Biochemist: The target is a hemerythrin-like domain-containing protein from Rosistilla oblonga: MLMRTKVRTLTVNPAFLQEIKESNRELWDTLHAVRQTCDGGGSRAEIAKRLVRLLDQLRDHLSLQFALEESYGYLECPAVVERRISEAAERAQAQHCRLFLQLTDLCELAEELQYRGFVANEVERLIGETEAFDLDLQSHERCEDDLIEIAYFDLKR

The starting design is a 66-residue minibinder: MKTEAEKEKEKLRKQLKEELDKVLAEAGGDINDPDARQQIRAIFKDFMEELAEIKAKEEEEEEEEQ

The predicted pose of the binder on its target:
């Protein structure tokens, strides 16, 4: 009996993906500043004003990292790739679009609030949505870390 | 068999890589070069916008088939 098997060709170059993630210190510094701002004191207007700038910077750095990952980290391999690796790679790669759009929405919200004068309850919404994005980004980074580990193990075999 | 959306995504990813290769070659491989960073941001923004459009068409076609 011939079993129908989906051919899986998406994989990662774990050394390149790891190098890209490690070399983007500015992304992590900006994310740290975002966290400090969300947790920090000061008026809601001051917090929101900082978030406008920081979210724009975060988008800039994340765009750089995702562009490099999409071009050099994720690969279509001519040979069949193990299902576990290919499925994890497809899942992680798909998260780039969602995260980028989510961050773009945050940037637009922050700019709109700046235009309207940073109403306190809307700043609380911005903070909450920024914290949710941070959690989603951390989850994505863990997915890629796991993928790198699995891919290194497969190469040694 | 690949769908039209899958073919478009594949073509788009090849274009992204080709454009990034050119930018990085011009910068001597330096991803921290300010001109390179600016170009990469623009290239990626266009890539993500086009990818989102392909996904939206894909969802619309699936709804029409139902």
């Amino acid at each position: 009996m011939l079993m129908r098997t989906k051919v899986r060709t998406l994989t990662v170059n774990p050394a390149f993906l790891q190098e890209i993630k490690e070399s983007n210190r500015e992304l992590w510094d900006t994310l740290h500043a975002v966290r400090q701002t969300c947790d920090g004191g000061g008026s809601r207007a001051e917090i929101a004003k900082r978030l406008v700038r920081l979210l724009d910077q975060l988008r800039d750095h994340l765009s750089l990292q995702f562009a490099l990952e999409e071009s050099y980290g994720y690969l279509e391999c001519p040979a069949v790739v193990e299902r576990r690796i290919s499925e994890a790679a497809e899942r992680a790669q798909a998260q780039h679009c969602r995260l980028f759009l989510q961050l773009t929405d945050l940037c637009e919200l922050a700019e709109e609030l700046q235009y309207r004068g940073f109403v306190a309850n809307e700043v609380e919404r911005l903070i909450g949505e920024t914290e949710a994005f941070d959690l989603d980004l951390q989850s994505h980074e863990r997915c890629e870390d796991d993928l790198i580990e699995i891919a290194y193990f497969d190469l040694k075999r | 068999m690949k769908t039209e959306a899958e073919k478009e995504k594949e073509k788009l990813r090849k274009q992204l890589k080709e454009e990034l290769d050119k930018v990085l070659a011009e910068a001597g491989g330096d991803i921290n070069d300010p001109d390179a960073r600016q170009q990469i941001r623009a290239i990626f923004k266009d890539f993500m916008e086009e990818l989102a459009e392909i996904k939206a068409k894909e969802e619309e076609e699936e709804e029409e088939e139902q």

What does the site look like?

Structural biologist: It is mostly helical, with the target's hydrophobic L64, F66, A67, L68, C97, F100 and L101 alongside Y72 and the charged R59, D60 and E70. All structures and binding effects here are computed predictions rather than measurements.

Biochemist: Does I to L at position 40, in the binder's second helix, push affinity up or down?

Structural biologist: The starting design has no reliable placement, so I40 has no assignable partner. Predicted affinity moves in neither direction, it seems. The binder remains unplaced, and I40 stays.

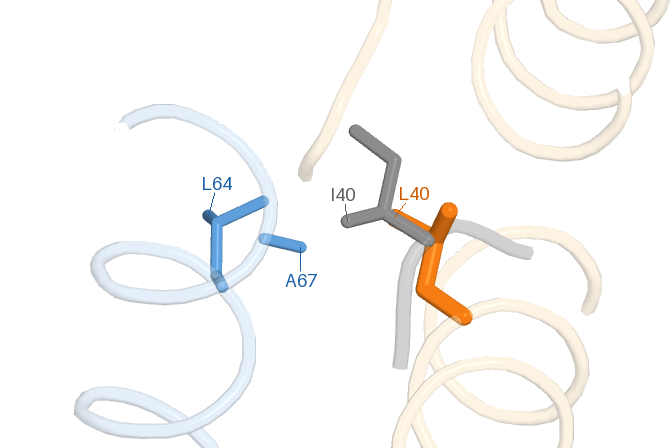
I to L at position 40 near target L64 and A67, with the old side chain gray, the new one orange and target residues blue. Only one of the repeated predictions is pictured each time, with dashes for its possible hydrogen bonds; some don't hold up in repeat predictions, and the text doesn't count them.

Biochemist: With D to A at position 21, in the first helix, and R to I at 41, would binding get stronger?

Structural biologist: Neither old residue has defined contacts. Yes, predicted binding gets far stronger, making this the best design so far. I41 rests against target D60, while A21 grazes target Y72. Shedding charged side chains may let the helices settle on a largely hydrophobic surface, though neither substitution is tested alone.

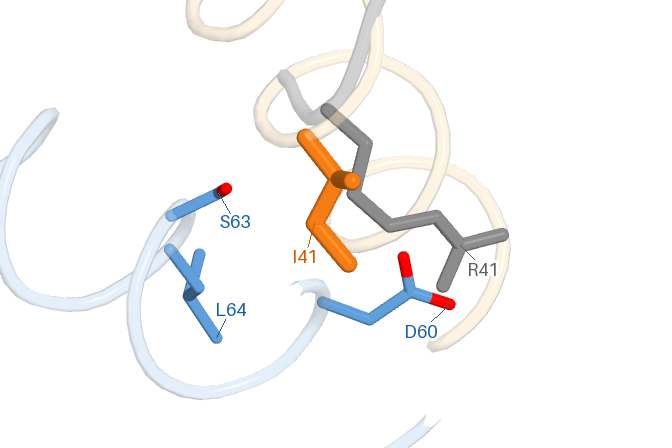
R to I at position 41, with target D60, S63 and L64.

Biochemist: Would E to N at position 10, R to N at 13, L to Y at 51 and E to L at 65 tighten or loosen the grip?

Structural biologist: E10 lies near like-charged target E76, R13 salt-bridges target E70 and touches Q93, L51 meets target C97, and E65 has no steady partner. They loosen the modelled grip greatly. No reliable placement survives, perhaps because the salt bridge goes or tyrosine crowds the interface.

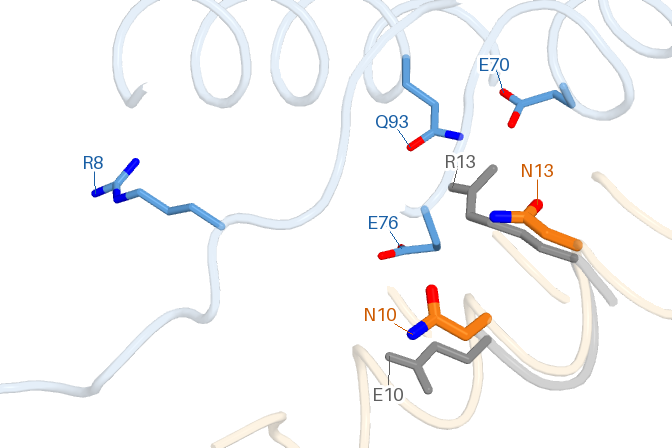
R to N at position 13 and E to N at 10, with target R8, E70, E76 and Q93.

Biochemist: What is your estimate for K to V at position 55, in the second helix?

Structural biologist: K55 lies against target C97. The substitution strengthens binding greatly, by this estimate, and is carried forward. V55 has no lasting target contact, so new contacts don't explain the gain; removing a charge beside a hydrophobic patch may help.

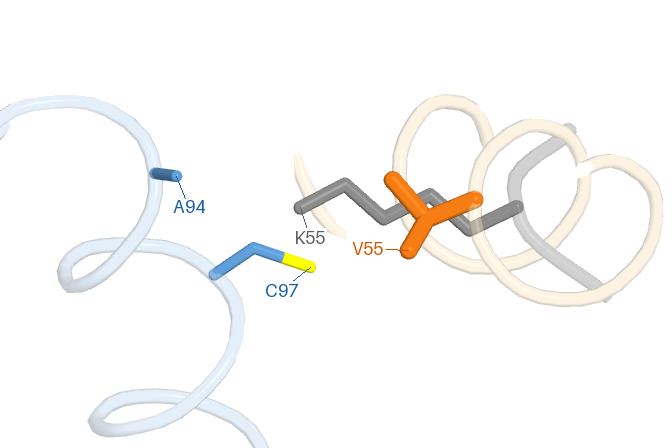
K to V at position 55, with target A94 and C97.

Biochemist: Characterise the outcome of L to N at position 16, L to M at 20, I to L at 41 and F to L at 44.

Structural biologist: L16 touches target E70; L20, target A67 and L68; I41, target D60 and L64; and F44, target S63, F66 and A67. Predicted binding is severely impaired. The binder loses its defined position, plausibly because both helices' hydrophobic faces change together.

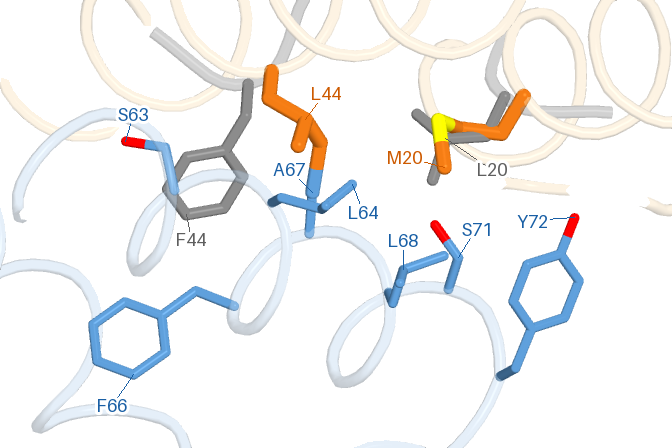
F to L at position 44 and L to M at 20, with target S63, L64, F66, A67, L68, S71 and Y72.

Biochemist: Does L to E at position 16, the leucine against target E70, compromise recognition?

Structural biologist: Yes, predicted recognition is compromised. E16 finds no steady partner, and binder L20 leaves target L68. An acid probably sits poorly beside the target's glutamate.

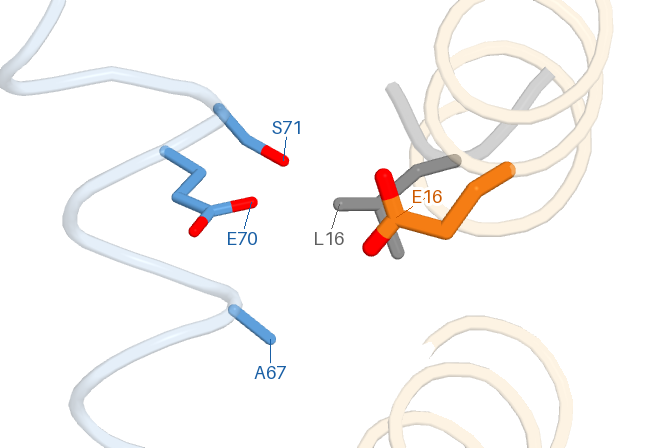
L to E at position 16, with target A67, E70 and S71.

Biochemist: Do K to R at position 45 and M to F at 48 push affinity up or down?

Structural biologist: K45 salt-bridges target D60, near R59, and touches F100; M48 contacts target C97 and F100. Predicted affinity goes far down. R45 keeps the bridge but leaves target F100, F48 adds target H96, and binder L16 leaves target E70. The bulkier pair may disturb the fit.

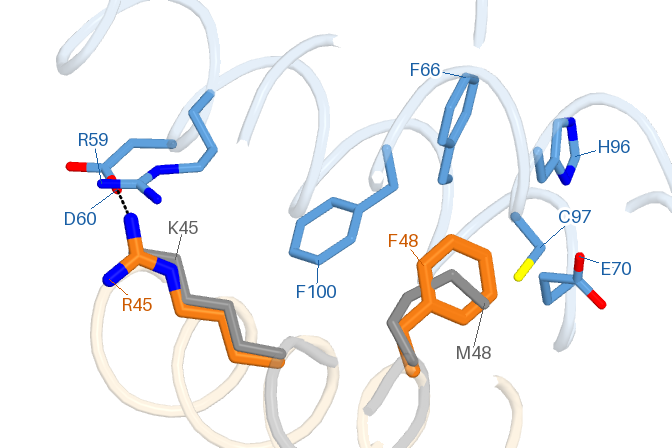
K to R at position 45 and M to F at 48, with target R59, D60, H96, C97 and F100.

Biochemist: With L to S at position 16 and L to D at 24, would binding get stronger?

Structural biologist: These first-helix leucines meet target E70 and Y72, respectively. No, it is predicted to weaken sharply. D24 hydrogen-bonds to target Y72, but S16 has no stable contact and binder L20 leaves target L68. A hydrogen bond apparently cannot replace the leucines' packing.

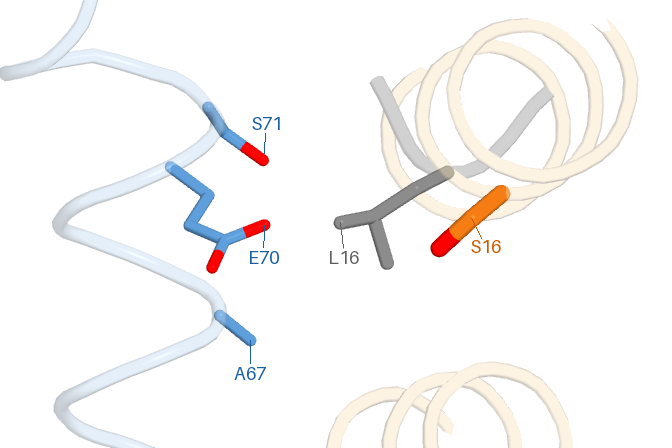
L to S at position 16, with target A67, E70 and S71.

Biochemist: Would L to F at position 24, against target Y72, tighten or loosen the grip?

Structural biologist: Loosen it, in the prediction. F24 reaches target L68 as well as Y72, while binder L20 loses L68, suggesting that the ring displaces its neighbour.

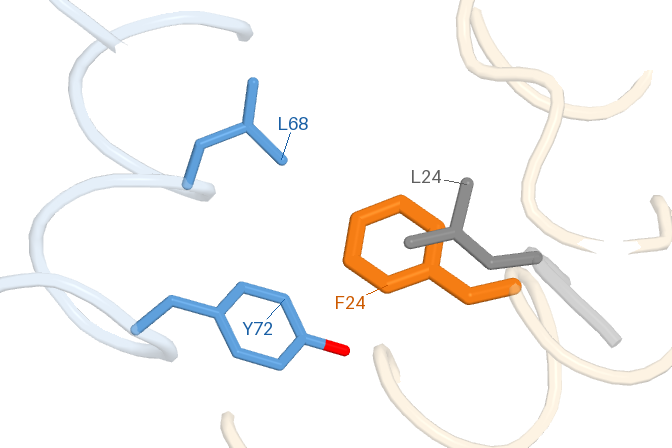
L to F at position 24, with target L68 and Y72.

Biochemist: What is your estimate for R to V at position 13, A to S at 21, R to L at 37 and I to L at 41?

Structural biologist: R13 engages target E70 and Q93, A21 skims target Y72, R37 touches target L64, and I41 meets target D60 and L64. Binding weakens greatly, by this estimate. The placement becomes uncertain; losing the salt bridge or isoleucine's shape could be responsible.

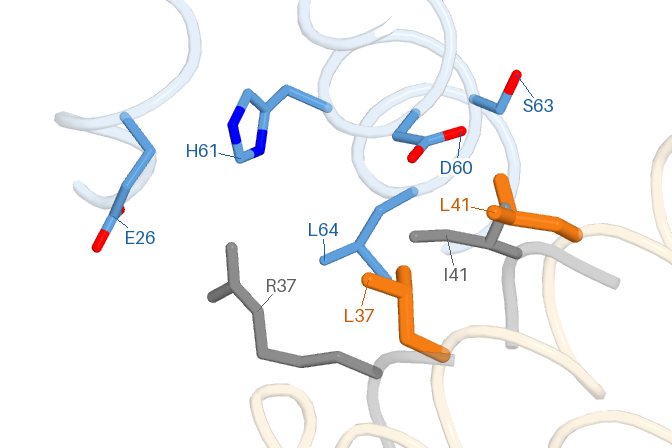
I to L at position 41 and R to L at 37, with target E26, D60, H61, S63 and L64.

Biochemist: Characterise E to N at position 10, L to F at both 16 and 24, and R to W at 37.

Structural biologist: The old residues lie by target E76, E70, Y72 and L64, respectively. Modelled binding is impaired. N10 hydrogen-bonds to target R8, F16 moves to target A67, and W37 keeps target L64. F24 again spans target L68 and Y72 as binder L20 loses L68, which may account for the decline.

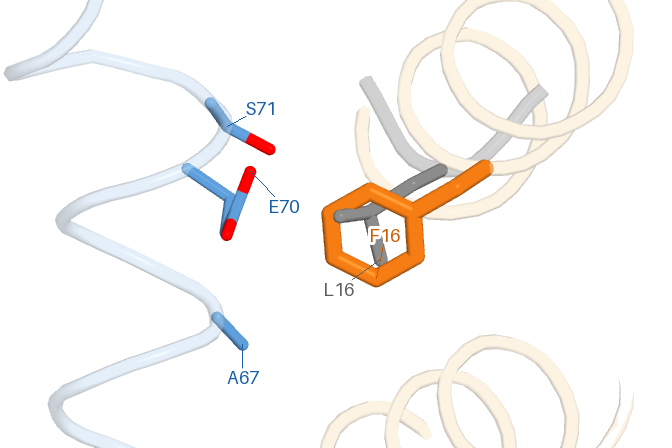
L to F at position 16, with target A67, E70 and S71.

Biochemist: Do K to H at position 17, R to K at 37, I to R at 41 and F to Y at 44 compromise recognition?

Structural biologist: K17 touches target S71, while the others cover target D60, S63, L64, F66 and A67. Yes, predicted recognition suffers badly, with no dependable placement. Added charge and a hydroxyl probably suit the hydrophobic centre poorly.

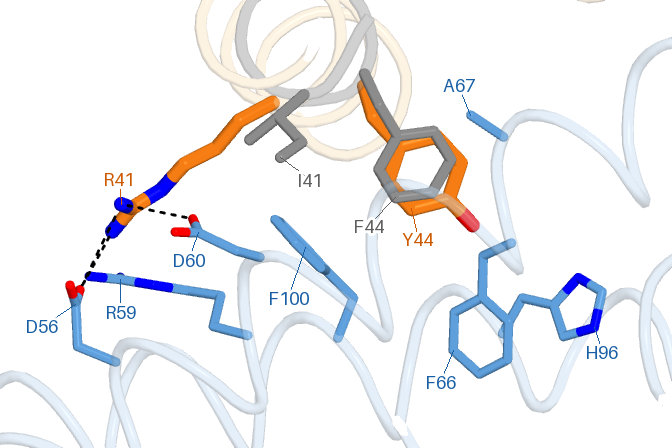
F to Y at position 44 and I to R at 41, with target D56, R59, D60, F66, A67, H96 and F100.

Biochemist: Does F to I at position 44 alone push affinity up or down?

Structural biologist: The ring sits against target S63, F66 and A67. Computed affinity goes far down. I44 loses target F66, and binder L20 loses target L68, although binder M48 picks up target F66 and H96. Isoleucine seems too short to fill the ring's place.

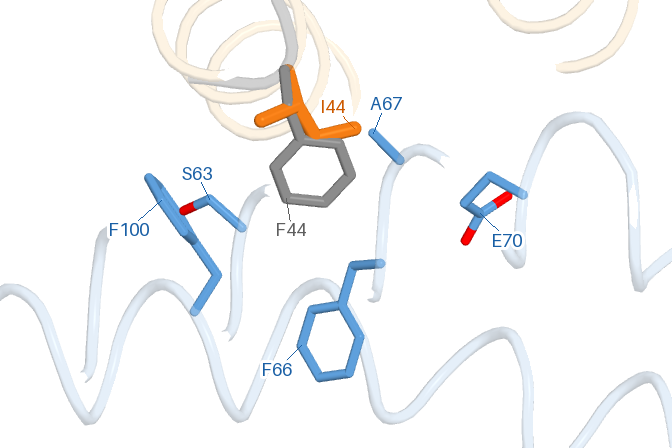
F to I at position 44, with target S63, F66, A67, E70 and F100.

Biochemist: With L to R at position 24, I to Y at 41, K to D at 45 and F to L at 47, would binding get stronger?

Structural biologist: L24 meets target Y72, I41 target D60 and L64, and K45 target D60 and F100; F47 brushes target E70. No, it is expected to weaken greatly. R24 hydrogen-bonds to the target's S71 backbone and Y41 to its D60, while D45 salt-bridges its R59. But the binder shifts, and its L16 and L20 lose their former partners. The polar gains apparently cannot offset the disrupted packing.

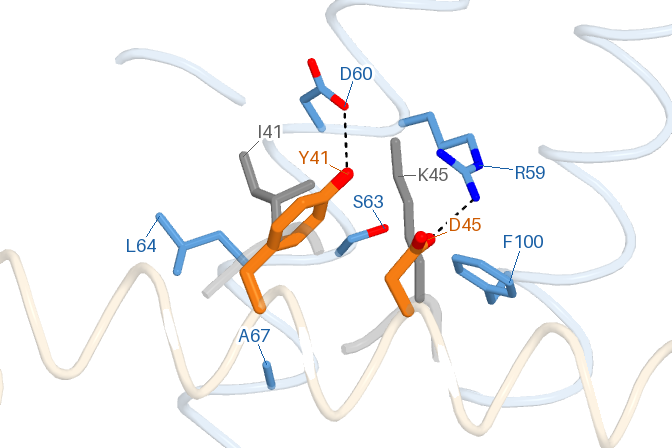
I to Y at position 41 and K to D at 45, with target R59, D60, S63, L64, A67 and F100.

Biochemist: Would E to Q at position 8, K to Q at 17, L to V at 20 and A to P at 52 tighten or loosen the grip?

Structural biologist: E8 has no steady partner, K17 touches target S71, L20 target A67 and L68, and A52 target L101. They tighten the predicted grip, and all are kept. Q17 adds a hydrogen bond to the target's E70 backbone, V20 meets its S71, and P52 spans its C97 and L101; Q8 stays free. Binder M48 gains target L101, while binder M1 and E65 engage target R4. Any of these could contribute, and position 20 evidently need not touch target L68.

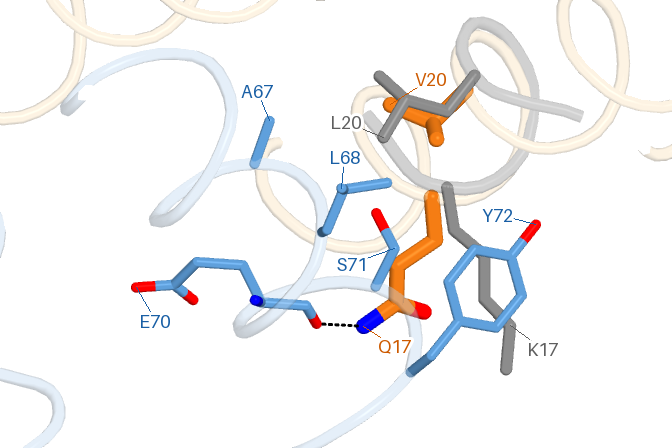
L to V at position 20 and K to Q at 17, with target A67, L68, E70, S71 and Y72.

Biochemist: What is your estimate for K to P at position 45, M to Q at 48, L to M at 51 and E to K at 65?

Structural biologist: K45 and E65 salt-bridge target D60 and R4, while M48 and L51 together cover target C97, F100 and L101. Predicted binding falls far below that of the best design so far. Both bridges vanish and Q48 loses target L101, though M51 keeps target C97 and hydrogen bonds form elsewhere. Those losses probably matter, and proline may distort the helix here.

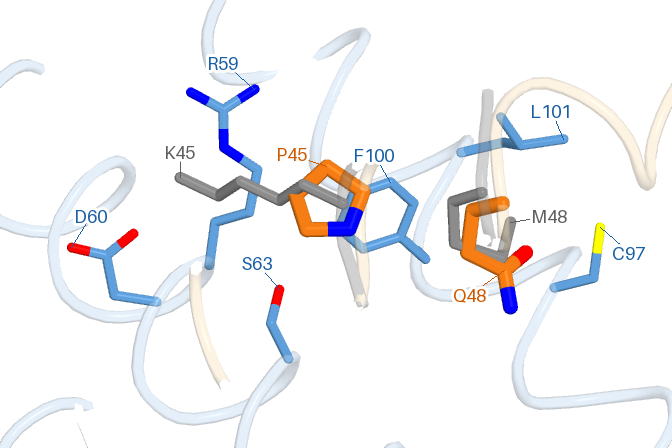
M to Q at position 48 and K to P at 45, with target R59, D60, S63, C97, F100 and L101.

Biochemist: Which design is best overall?

Structural biologist: The one carrying Q8, Q17, V20, A21, I41, P52 and V55, which has a confidently modelled interface and far better predicted binding than the start: MKTEAEKQKEKLRKQLQEEVAKVLAEAGGDINDPDARQQIIAIFKDFMEELPEIVAKEEEEEEEEQ

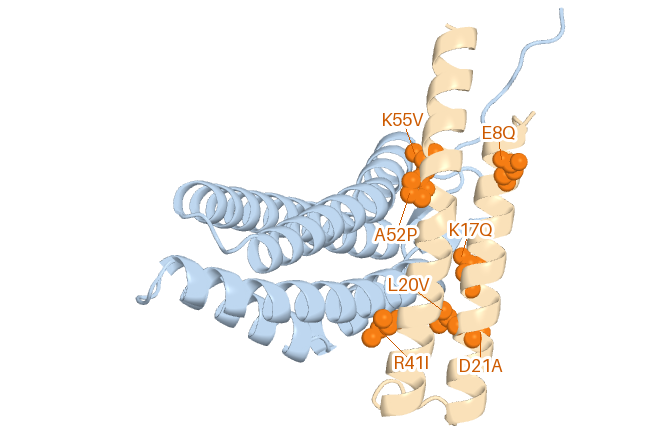
The final complex, with the target pale blue, the binder pale orange and side chains that differ from the start as orange spheres.

Biochemist: What does this target want from a binder?

Structural biologist: The predictions favor a hydrophobic second-helix face: I40 and I41 against target L64, M48, L51 and P52 over the patch around target C97, and phenylalanine at 44 reaching target F66. On the first helix, they favor aliphatic residues at 16, 20 and 24 along target E70 to Y72, with Q17 bonding to that backbone. Around this core, binder R13, R37 and K45 pair with target E70, E26 and D60, and binder E6 and E65 with target R4.

Single substitutions argue for valine over lysine at 55, and against glutamate at 16, phenylalanine at 24 and isoleucine at 44. Less certainly, the combined substitutions argue against charge at 41, removing salt bridges, or trading hydrophobic packing for polar contacts.